Mutations in an antibody Fv directed at an Ammoniphilus GAF domain-containing protein

The binder covers a surface of the Ammoniphilus GAF domain-containing protein formed by a helix bearing tyrosines and glutamates, a neighboring strand and adjoining loops. All structures described here, and all gains, losses and neutral effects, are computational estimates rather than measurements.

Target sequence: MSMAADIVTLELIAAVHQVTEVDQTTYDHLVHRLQNQVAHFDWVGIYLLDSLNEYDLKASSGDQMPESIARKAILQVPITSSCEEVLGRITVTSKTAIAFDESDYTSLEALAYEIGKKVEQSLKNHQ

Starting Fv: VH: QVQLVQSGAEVKKPGASVKVSCKASGYTFTDYPINWVRQAPGQGLEWMGLILIQIGSANYAQKLQGRVTMTTDTSTSTAYMELRSLRSDDTAVYYCARRVNPFTLRYWGQGTLVTVSS VL: DIQMTQSPSSLSASVGDRVTITCKASQNIGDYVGWYQQKPGKAPKRLIYSVSTLQSGVPSRFSGSGSGTEFTLTISNLQPEDFATYYCQQALSLPYTFGQGTKLEIK

Folding the sequences together gives this model.
């Protein structure tokens, strides 16, 4: 059964709040739940910037982002710190052209904000 | 450094239209929505709407629905707000602003005064 | 729509005073709230976000508090440059809404 992105992301935000640090198990949970429960989210990836300031794919709902032939739409939102530094991004693709609406966009932004708070906290804890 | 630079002040007659530009620099233009906020003389801040650049979707304040259009030109990193069928109570300073965490408006343009008088 | 009710609408105070400005949201908005300072002829400046986090460069005499539906901006040891208009904003859902503003004037 397909769920609306705002409902799924509310559940996932609650899951992010329950962990002290966002670890690999949590990243995997996030991408798989989004892909499985939102019908037009055909591939989901979470990227974090590494120590060389390059994007590293931390988790995805498949091995690779679909090539442009297999996807018609893409939506990306930044994961940011409390100081607006970019820490990563969430990328979603769809096989459907004109797939994403305002609710999809704002839901992913809210999730990215909550992830960003936890990633920032984890970076401070490991100093 | 994030900058939003707006077009200059305008004087218009009732019934005309105005199009205000907002050129963004210092960040990836398509990653963040652009909001428009206006302020009539001596009054508070009024949110007019925003544009979600990646999906080409705009959300307008209900009061302005049908009179406002928000667009972008991604090749120049420029956002536009057009207000049609101007009335004297549209006299205001018009701001563009970029939202950030927690979706509040950190970066503001300098403002564009639009005066509507007969 | 989420309504933000800001009080007081104006306030007179002296240098060195402690002042408090309150915003009430018509529903729970979590930490999706910001506070702005605006001086005549200038764009608003974000002071505080996420309830209590100071924007970089904002003096520590500014503080924010609150939760759920009620939020407070406090300015301690008021300075001449703090006389301005202050706005709260909810950022949980569209349309974004601002409080009506509080004009802080020198007594």
């Amino acid at each position: 059964m397909s769920m609306a992105a705002d409902i799924v992301t509310l559940e996932l935000i609650a899951a992010v709040h329950q962990v002290t640090e966002v670890d690999q198990t949590t990243y995997d949970h996030l991408v798989h739940r989004l892909q499985n429960q939102v019908a037009h989210f055909d591939w989901v990836g979470i990227y974090l910037l590494d120590s060389l300031n390059e994007y590293d794919l931390k988790a995805s709902s498949g091995d690779q982002m679909p090539e442009s032939i297999a996807r018609k739409a893409i939506l990306q939102v930044p994961i940011t710190s409390s100081c607006e530094e970019v820490l990563g991004r969430i990328t979603v693709t769809s096989k459907t052209a004109i797939a994403f609406d305002e609710s999809d966009y704002t839901s992913l932004e809210a999730l990215a904000y909550e992830i960003g708070k936890k990633v920032e906290q984890s970076l401070k804890n490991h100093q | 450094q994030v900058q939003l630079v707006q077009s200059g002040a305008e004087v218009k007659k009732p019934g005309a239209s105005v199009k205000v530009s907002c050129k963004a620099s210092g960040y990836t233009f398509t990653d963040y929505p652009i909001n428009w906020v206006r302020q009539a003389p001596g009054q508070g801040l009024e949110w007019m709407g925003l544009i979600l650049i990646q999906i080409g979707s705009a959300n307008y304040a209900q009061k302005l629905q049908g009179r406002v259009t928000m667009t972008t030109d991604t090749s120049t990193s420029t956002a536009y707000m057009e207000l049609r069928s101007l009335r004297s109570d549209d006299t205001a300073v018009y701001y563009c602003a970029r939202r950030v965490n927690p979706f509040t408006l950190r970066y503001w343009g300098q403002g564009t005064l639009v005066t509507v008088s007969s | 729509d989420i309504q933000m009710t800001q009080s007081p609408s104006s306030l007179s105070a002296s240098v060195g005073d402690r002042v408090t400005i309150t915003c009430k949201a018509s529903q729970n908005i979590g930490d999706y709230v910001g506070w702005y300072q605006q001086k005549p002829g200038k764009a608003p400046k974000r002071l505080i976000y996420s309830v209590s986090t100071l924007q970089s460069g904002v003096p520590s005499r500014f503080s924010g508090s609150g939760s759920g539906t009620e939020f407070t901006l406090t300015i301690s040891n008021l300075q001449p440059e703090d006389f301005a208009t202050y706005y709260c904003q909810q950022a949980l859902s569209l349309p974004y809404t601002f409080g009506q503003g509080t004009k802080l004037e020198i007594k």

Residues are numbered sequentially along each chain. Each mutant is compared with the parent sequence, meaning the best design at that point.

1. The model output for light-chain L94K is impaired binding. In CDR-L3, leucine only grazes target E102, whereas lysine forms a salt bridge with it. However, light-chain Y32 loses its hydrogen bond to target E114, which may outweigh the new charge pair in this background.

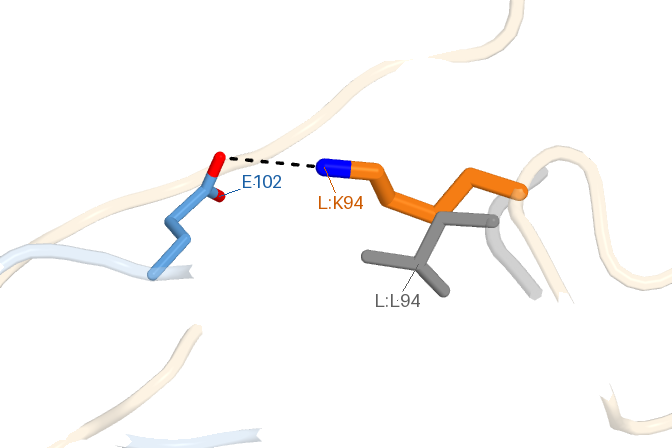
Light-chain L94K near target E102, with the old side chain in gray, the new one in orange and target residues in blue. The close-ups each come from a single predicted structure, whose polar contacts are dashed; the discussion ignores those that don't recur across predictions.

2. Consider heavy-chain N101I, which is predicted to leave binding about the same. The CDR-H3 asparagine hydrogen-bonds to target T80 and rests against target Y113. Isoleucine gives up the hydrogen bond but keeps the tyrosine contact and adds one with target E84, apparently an even exchange. The parent sequence is retained.

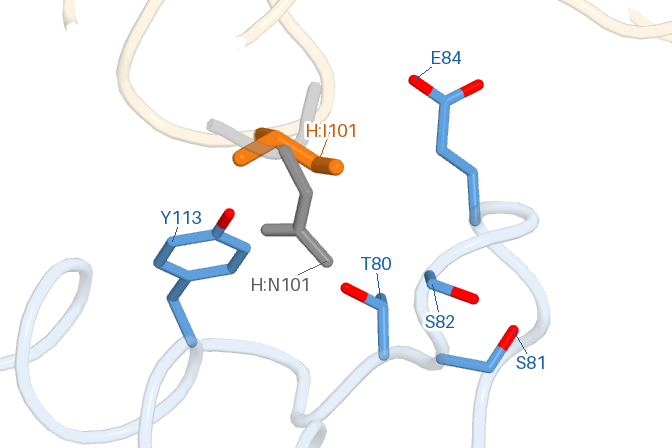
Heavy-chain N101I with target T80, S81, S82, E84 and Y113.

3. For heavy-chain P33Y + heavy-chain F103S + light-chain D31T, predicted affinity falls sharply. In the parent sequence, the proline lies against target Y105, the phenylalanine covers target E109, A110 and Y113, and the aspartate bonds with target Y113 and K117. The mutant cannot be placed reliably on the target. Disrupted packing around both tyrosines is plausible, but no single mutation can be blamed.

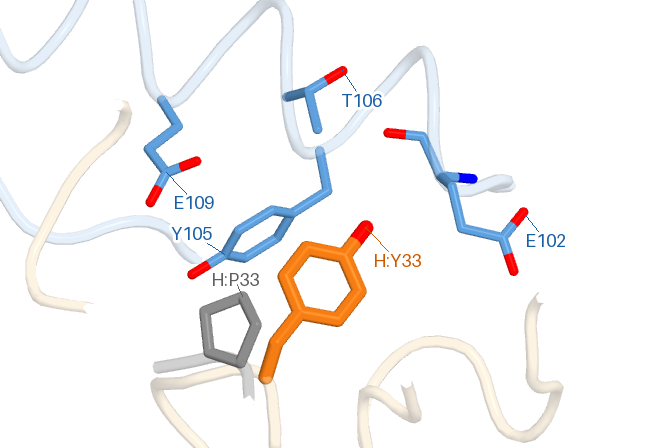
Heavy-chain P33Y with target E102, Y105, T106 and E109.

4. Introducing heavy-chain I55S greatly decreases computed affinity. The CDR-H2 isoleucine sits against target F100, D101 and Y105, and no dependable binding geometry emerges with serine. A small polar side chain probably cannot replace the nonpolar surface offered to these residues.

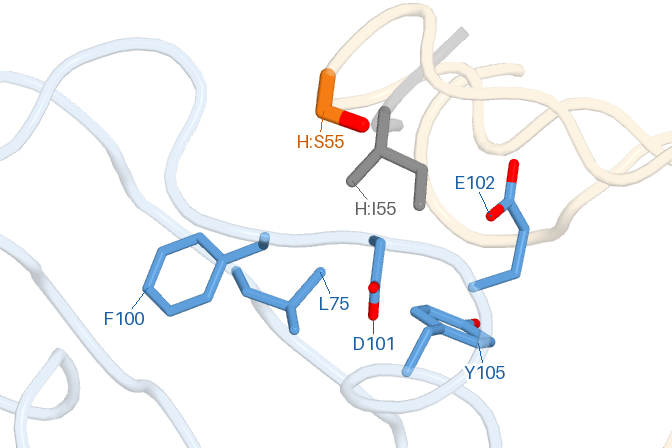
Heavy-chain I55S with target L75, F100, D101, E102 and Y105.

5. According to the prediction, light-chain Y32F binds far worse than the parent sequence. The CDR-L1 tyrosine contacts target Y113 and hydrogen-bonds to target E114. Phenylalanine lacks only the hydroxyl, suggesting that this group matters, although the mutant's placement is too uncertain to show what follows its removal.

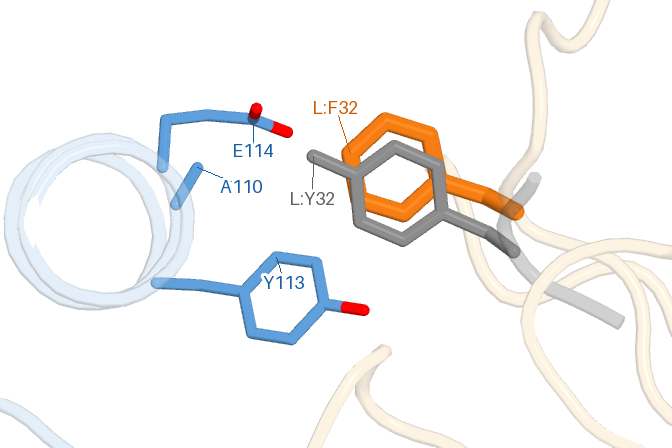
Light-chain Y32F with target A110, Y113 and E114.

6. The model output for heavy-chain S57K + heavy-chain N101S + light-chain G30R is improved binding. Heavy-chain S57 and light-chain G30 have no persistent target contacts. The new lysine brushes target I98, F100 and D101, and the arginine just reaches target L10 and I13. Heavy-chain S101 preserves the hydrogen bond to target T80 and the contact with target Y113. Added positive charge may suit this acidic surface, but the individual contributions are unresolved. This mutant becomes the parent sequence.

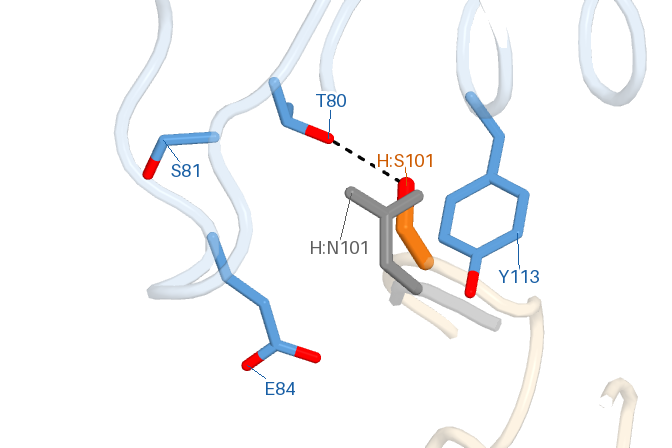
Heavy-chain N101S with target T80, S81, E84 and Y113.

7. Consider light-chain S50F, which is expected to weaken binding greatly. The CDR-L2 serine hydrogen-bonds to target Y113, whereas phenylalanine merely skims target Y113, E114 and K117. Hydrogen bonds from light-chain D31 to target Y113 and from heavy-chain S101 to target T80 also disappear. New contacts from heavy-chain D31 to target P78 and Y105 apparently fail to compensate.

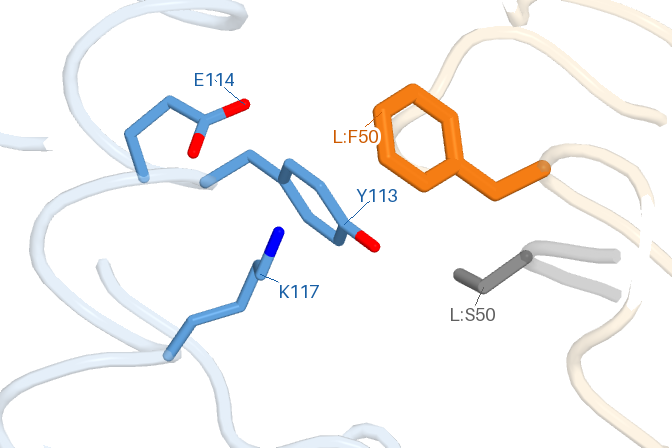
Light-chain S50F with target Y113, E114 and K117.

8. For heavy-chain P33F + light-chain D31Y + light-chain L94G, modelled affinity drops steeply. In the parent sequence, the proline meets target Y105, the aspartate target Y113 and K117, and the leucine target E102. No credible complex is obtained, so crowding by the new rings, loss of the salt bridge to target K117 and loss of leucine packing all remain possible causes.

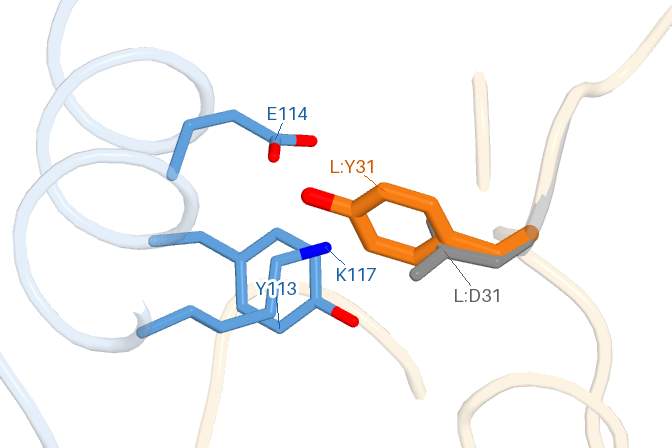
Light-chain D31Y with target Y113, E114 and K117, the mutant being superimposed on the parent's pose.

9. Introducing heavy-chain L52V increases predicted affinity. Both side chains contact target E102 and Y105 from CDR-H2. Heavy-chain D31 gains a backbone hydrogen bond to target Y105, while heavy-chain Q54 and I55 cease packing against that tyrosine and light-chain L94 leaves target E102. The shorter valine may let the loops settle more favorably, though the contacts alone do not establish this. The mutation is carried forward.

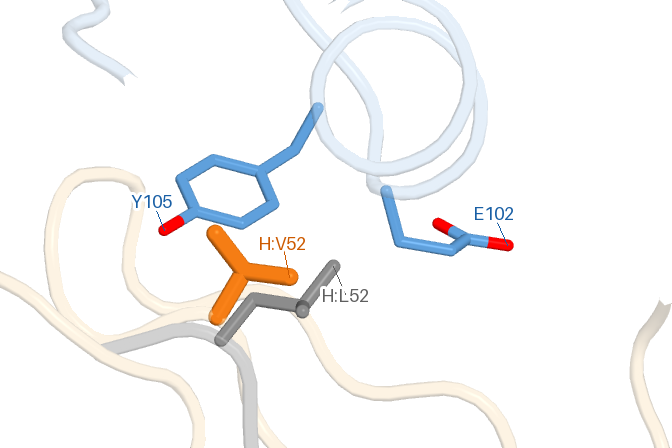
Heavy-chain L52V with target E102 and Y105.

10. According to the prediction, heavy-chain R99Y binds worse than the parent sequence. The CDR-H3 arginine forms a salt bridge with target E109. Tyrosine touches and hydrogen-bonds to the same glutamate, but a neutral donor is probably a poorer partner for it than a positive charge.

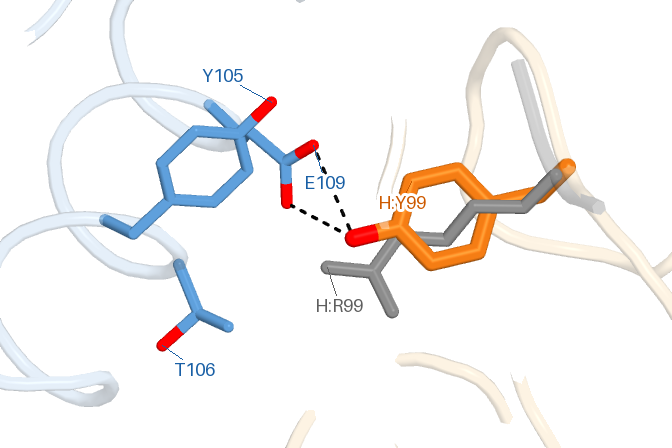
Heavy-chain R99Y with target Y105, T106 and E109.

11. The model output for heavy-chain D31T is essentially unaltered binding. This CDR-H1 position hydrogen-bonds to target Y105 through the backbone, which may explain why the side chain can change. Threonine adds contact with target P78 without evident benefit and is not adopted.

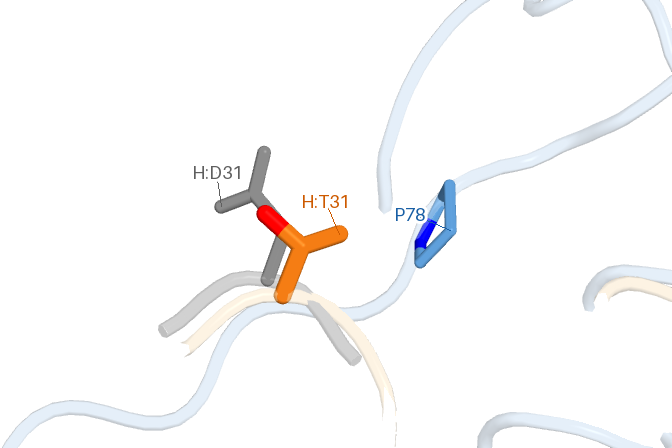
Heavy-chain D31T with target P78.

12. Consider heavy-chain R106D, which has little effect on predicted binding. A CDR-H3 salt bridge to target E84 becomes a close approach of two negative charges, and heavy-chain Q54 loses contact with target L75. Gains elsewhere may offset this: heavy-chain L50 and K57 meet target E102 and D101, respectively, and heavy-chain R99 hydrogen-bonds to target T106. The parent sequence keeps arginine.

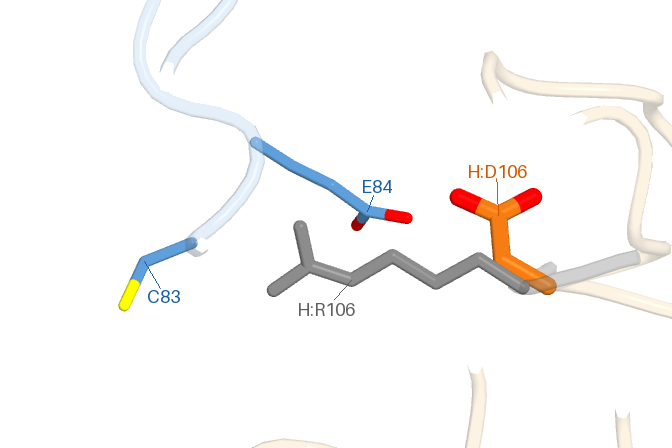
Heavy-chain R106D with target C83 and E84.

13. For heavy-chain P33T + heavy-chain P102T + light-chain S50E, computed affinity falls far below that of the parent sequence. All three positions keep their contacts, while heavy-chain T102 adds a hydrogen bond to target E84 and light-chain E50 a salt bridge to target K117. However, heavy-chain R106 loses its salt bridge to target E84, and light-chain D31 disengages from target Y113. The new interactions may displace existing ones, and removing two prolines may loosen the loops, but these effects cannot be separated.

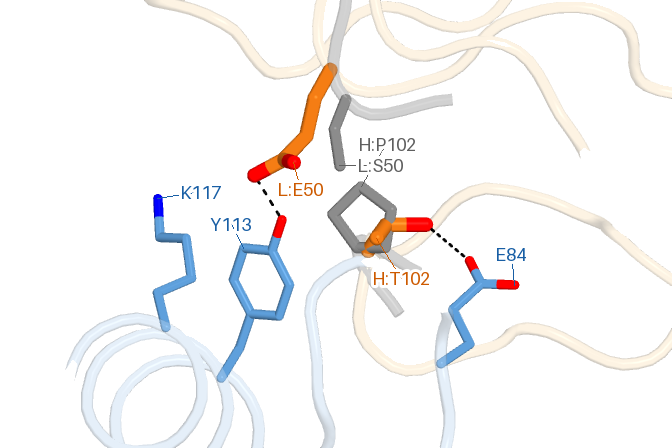
Heavy-chain P102T + light-chain S50E with target E84, Y113 and K117.

14. Introducing light-chain S50F, now alongside heavy-chain V52, decreases predicted affinity. The ring lies against target Y113 this time, but the serine hydrogen bond is lost, as is packing between light-chain D31 and that tyrosine. In both backgrounds, a small hydroxyl group appears to suit this site better than aromatic bulk.

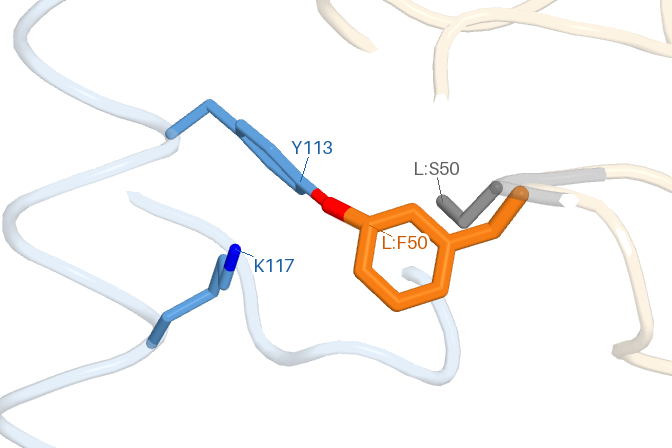
Light-chain S50F with target Y113 and K117.

15. According to the prediction, light-chain L94K in the current background binds better than the parent sequence. Leucine by now makes no consistent target contact, whereas lysine lies along target E102, forms a salt bridge with it and hydrogen-bonds to target T106. Unlike in mutant 1, the bond between light-chain Y32 and target E114 survives. Its survival and the added hydrogen bond may explain the reversal. The mutation is carried forward.

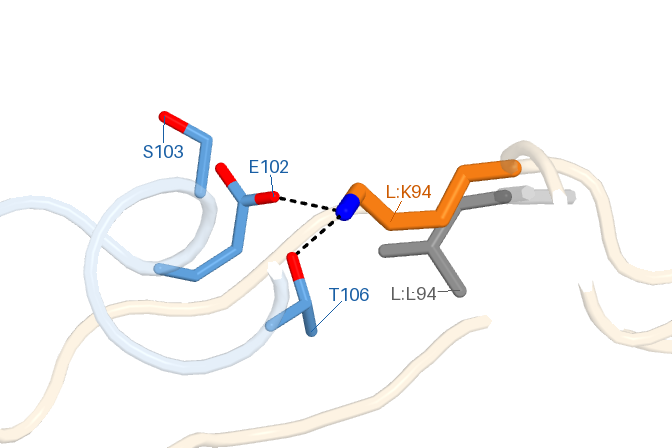
Light-chain L94K with target E102, S103 and T106.

16. The model output for heavy-chain S101D is roughly unchanged binding. Serine, which now hydrogen-bonds to target E84, gives way to an aspartate resting on target Y113. Light-chain D31 loses its contacts with target Y113 but also its unfavorable proximity to target E114, and the heavy chain gains packing at target Q76, P78 and E84. These changes seem to cancel, and serine is retained.

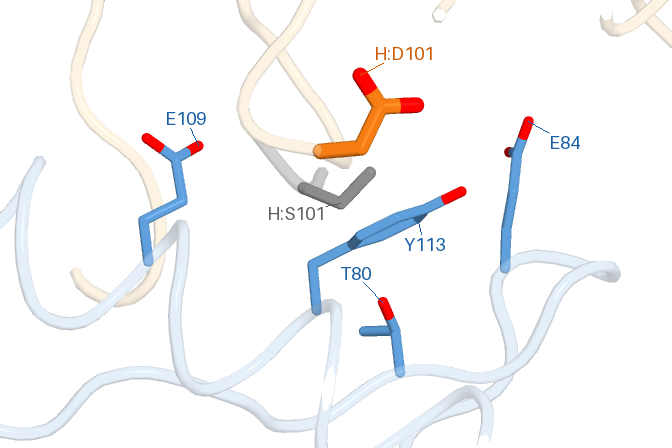
Heavy-chain S101D with target T80, E84, E109 and Y113.

The best design overall is mutant 15, which carries heavy-chain L52V + S57K + N101S and light-chain G30R + L94K. It is predicted to bind far better than the starting Fv, with a confidently modelled interface.

Final Fv: VH: QVQLVQSGAEVKKPGASVKVSCKASGYTFTDYPINWVRQAPGQGLEWMGLIVIQIGKANYAQKLQGRVTMTTDTSTSTAYMELRSLRSDDTAVYYCARRVSPFTLRYWGQGTLVTVSS VL: DIQMTQSPSSLSASVGDRVTITCKASQNIRDYVGWYQQKPGKAPKRLIYSVSTLQSGVPSRFSGSGSGTEFTLTISNLQPEDFATYYCQQALSKPYTFGQGTKLEIK

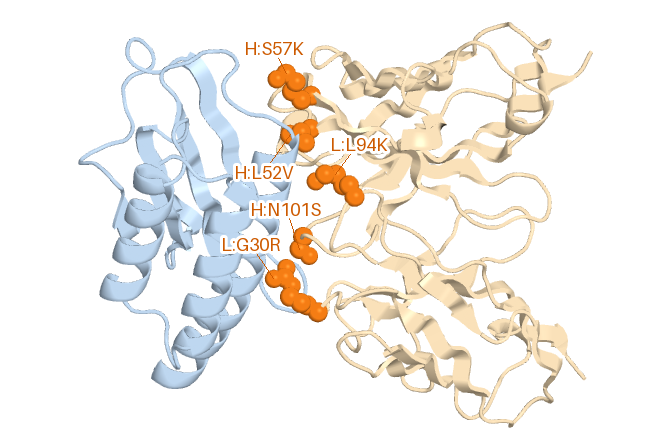
The final complex, with the target in pale blue, the binder in pale orange and side chains that differ from the start as orange spheres.

The predictions favor a binder that fits closely around target Y105 and Y113 and offers positive charge to the helix glutamates E102 and E109. Around target Y105 and F100, this means nonpolar side chains: valine rather than leucine at heavy-chain 52, and isoleucine rather than serine at heavy-chain 55. Around target Y113 and E114, it means hydroxyl groups, from light-chain S50 and Y32. The preferred charges are heavy-chain R99 opposite target E109 and, depending on the background, light-chain K94 opposite target E102. Heavy-chain K57 and light-chain R30 are supported only as part of a combined change. Heavy-chain 31, 101 and 106 tolerate the substitutions tried, so not every salt bridge appears essential.

The predictions argue against shrinking heavy-chain I55 to a polar residue, removing the hydroxyl of light-chain Y32, placing phenylalanine at light-chain 50 or neutralizing heavy-chain R99. They also favor retaining heavy-chain P33, P102 and F103 and light-chain D31 against the two target tyrosines, although these positions are altered only in combination and their separate importance is unknown.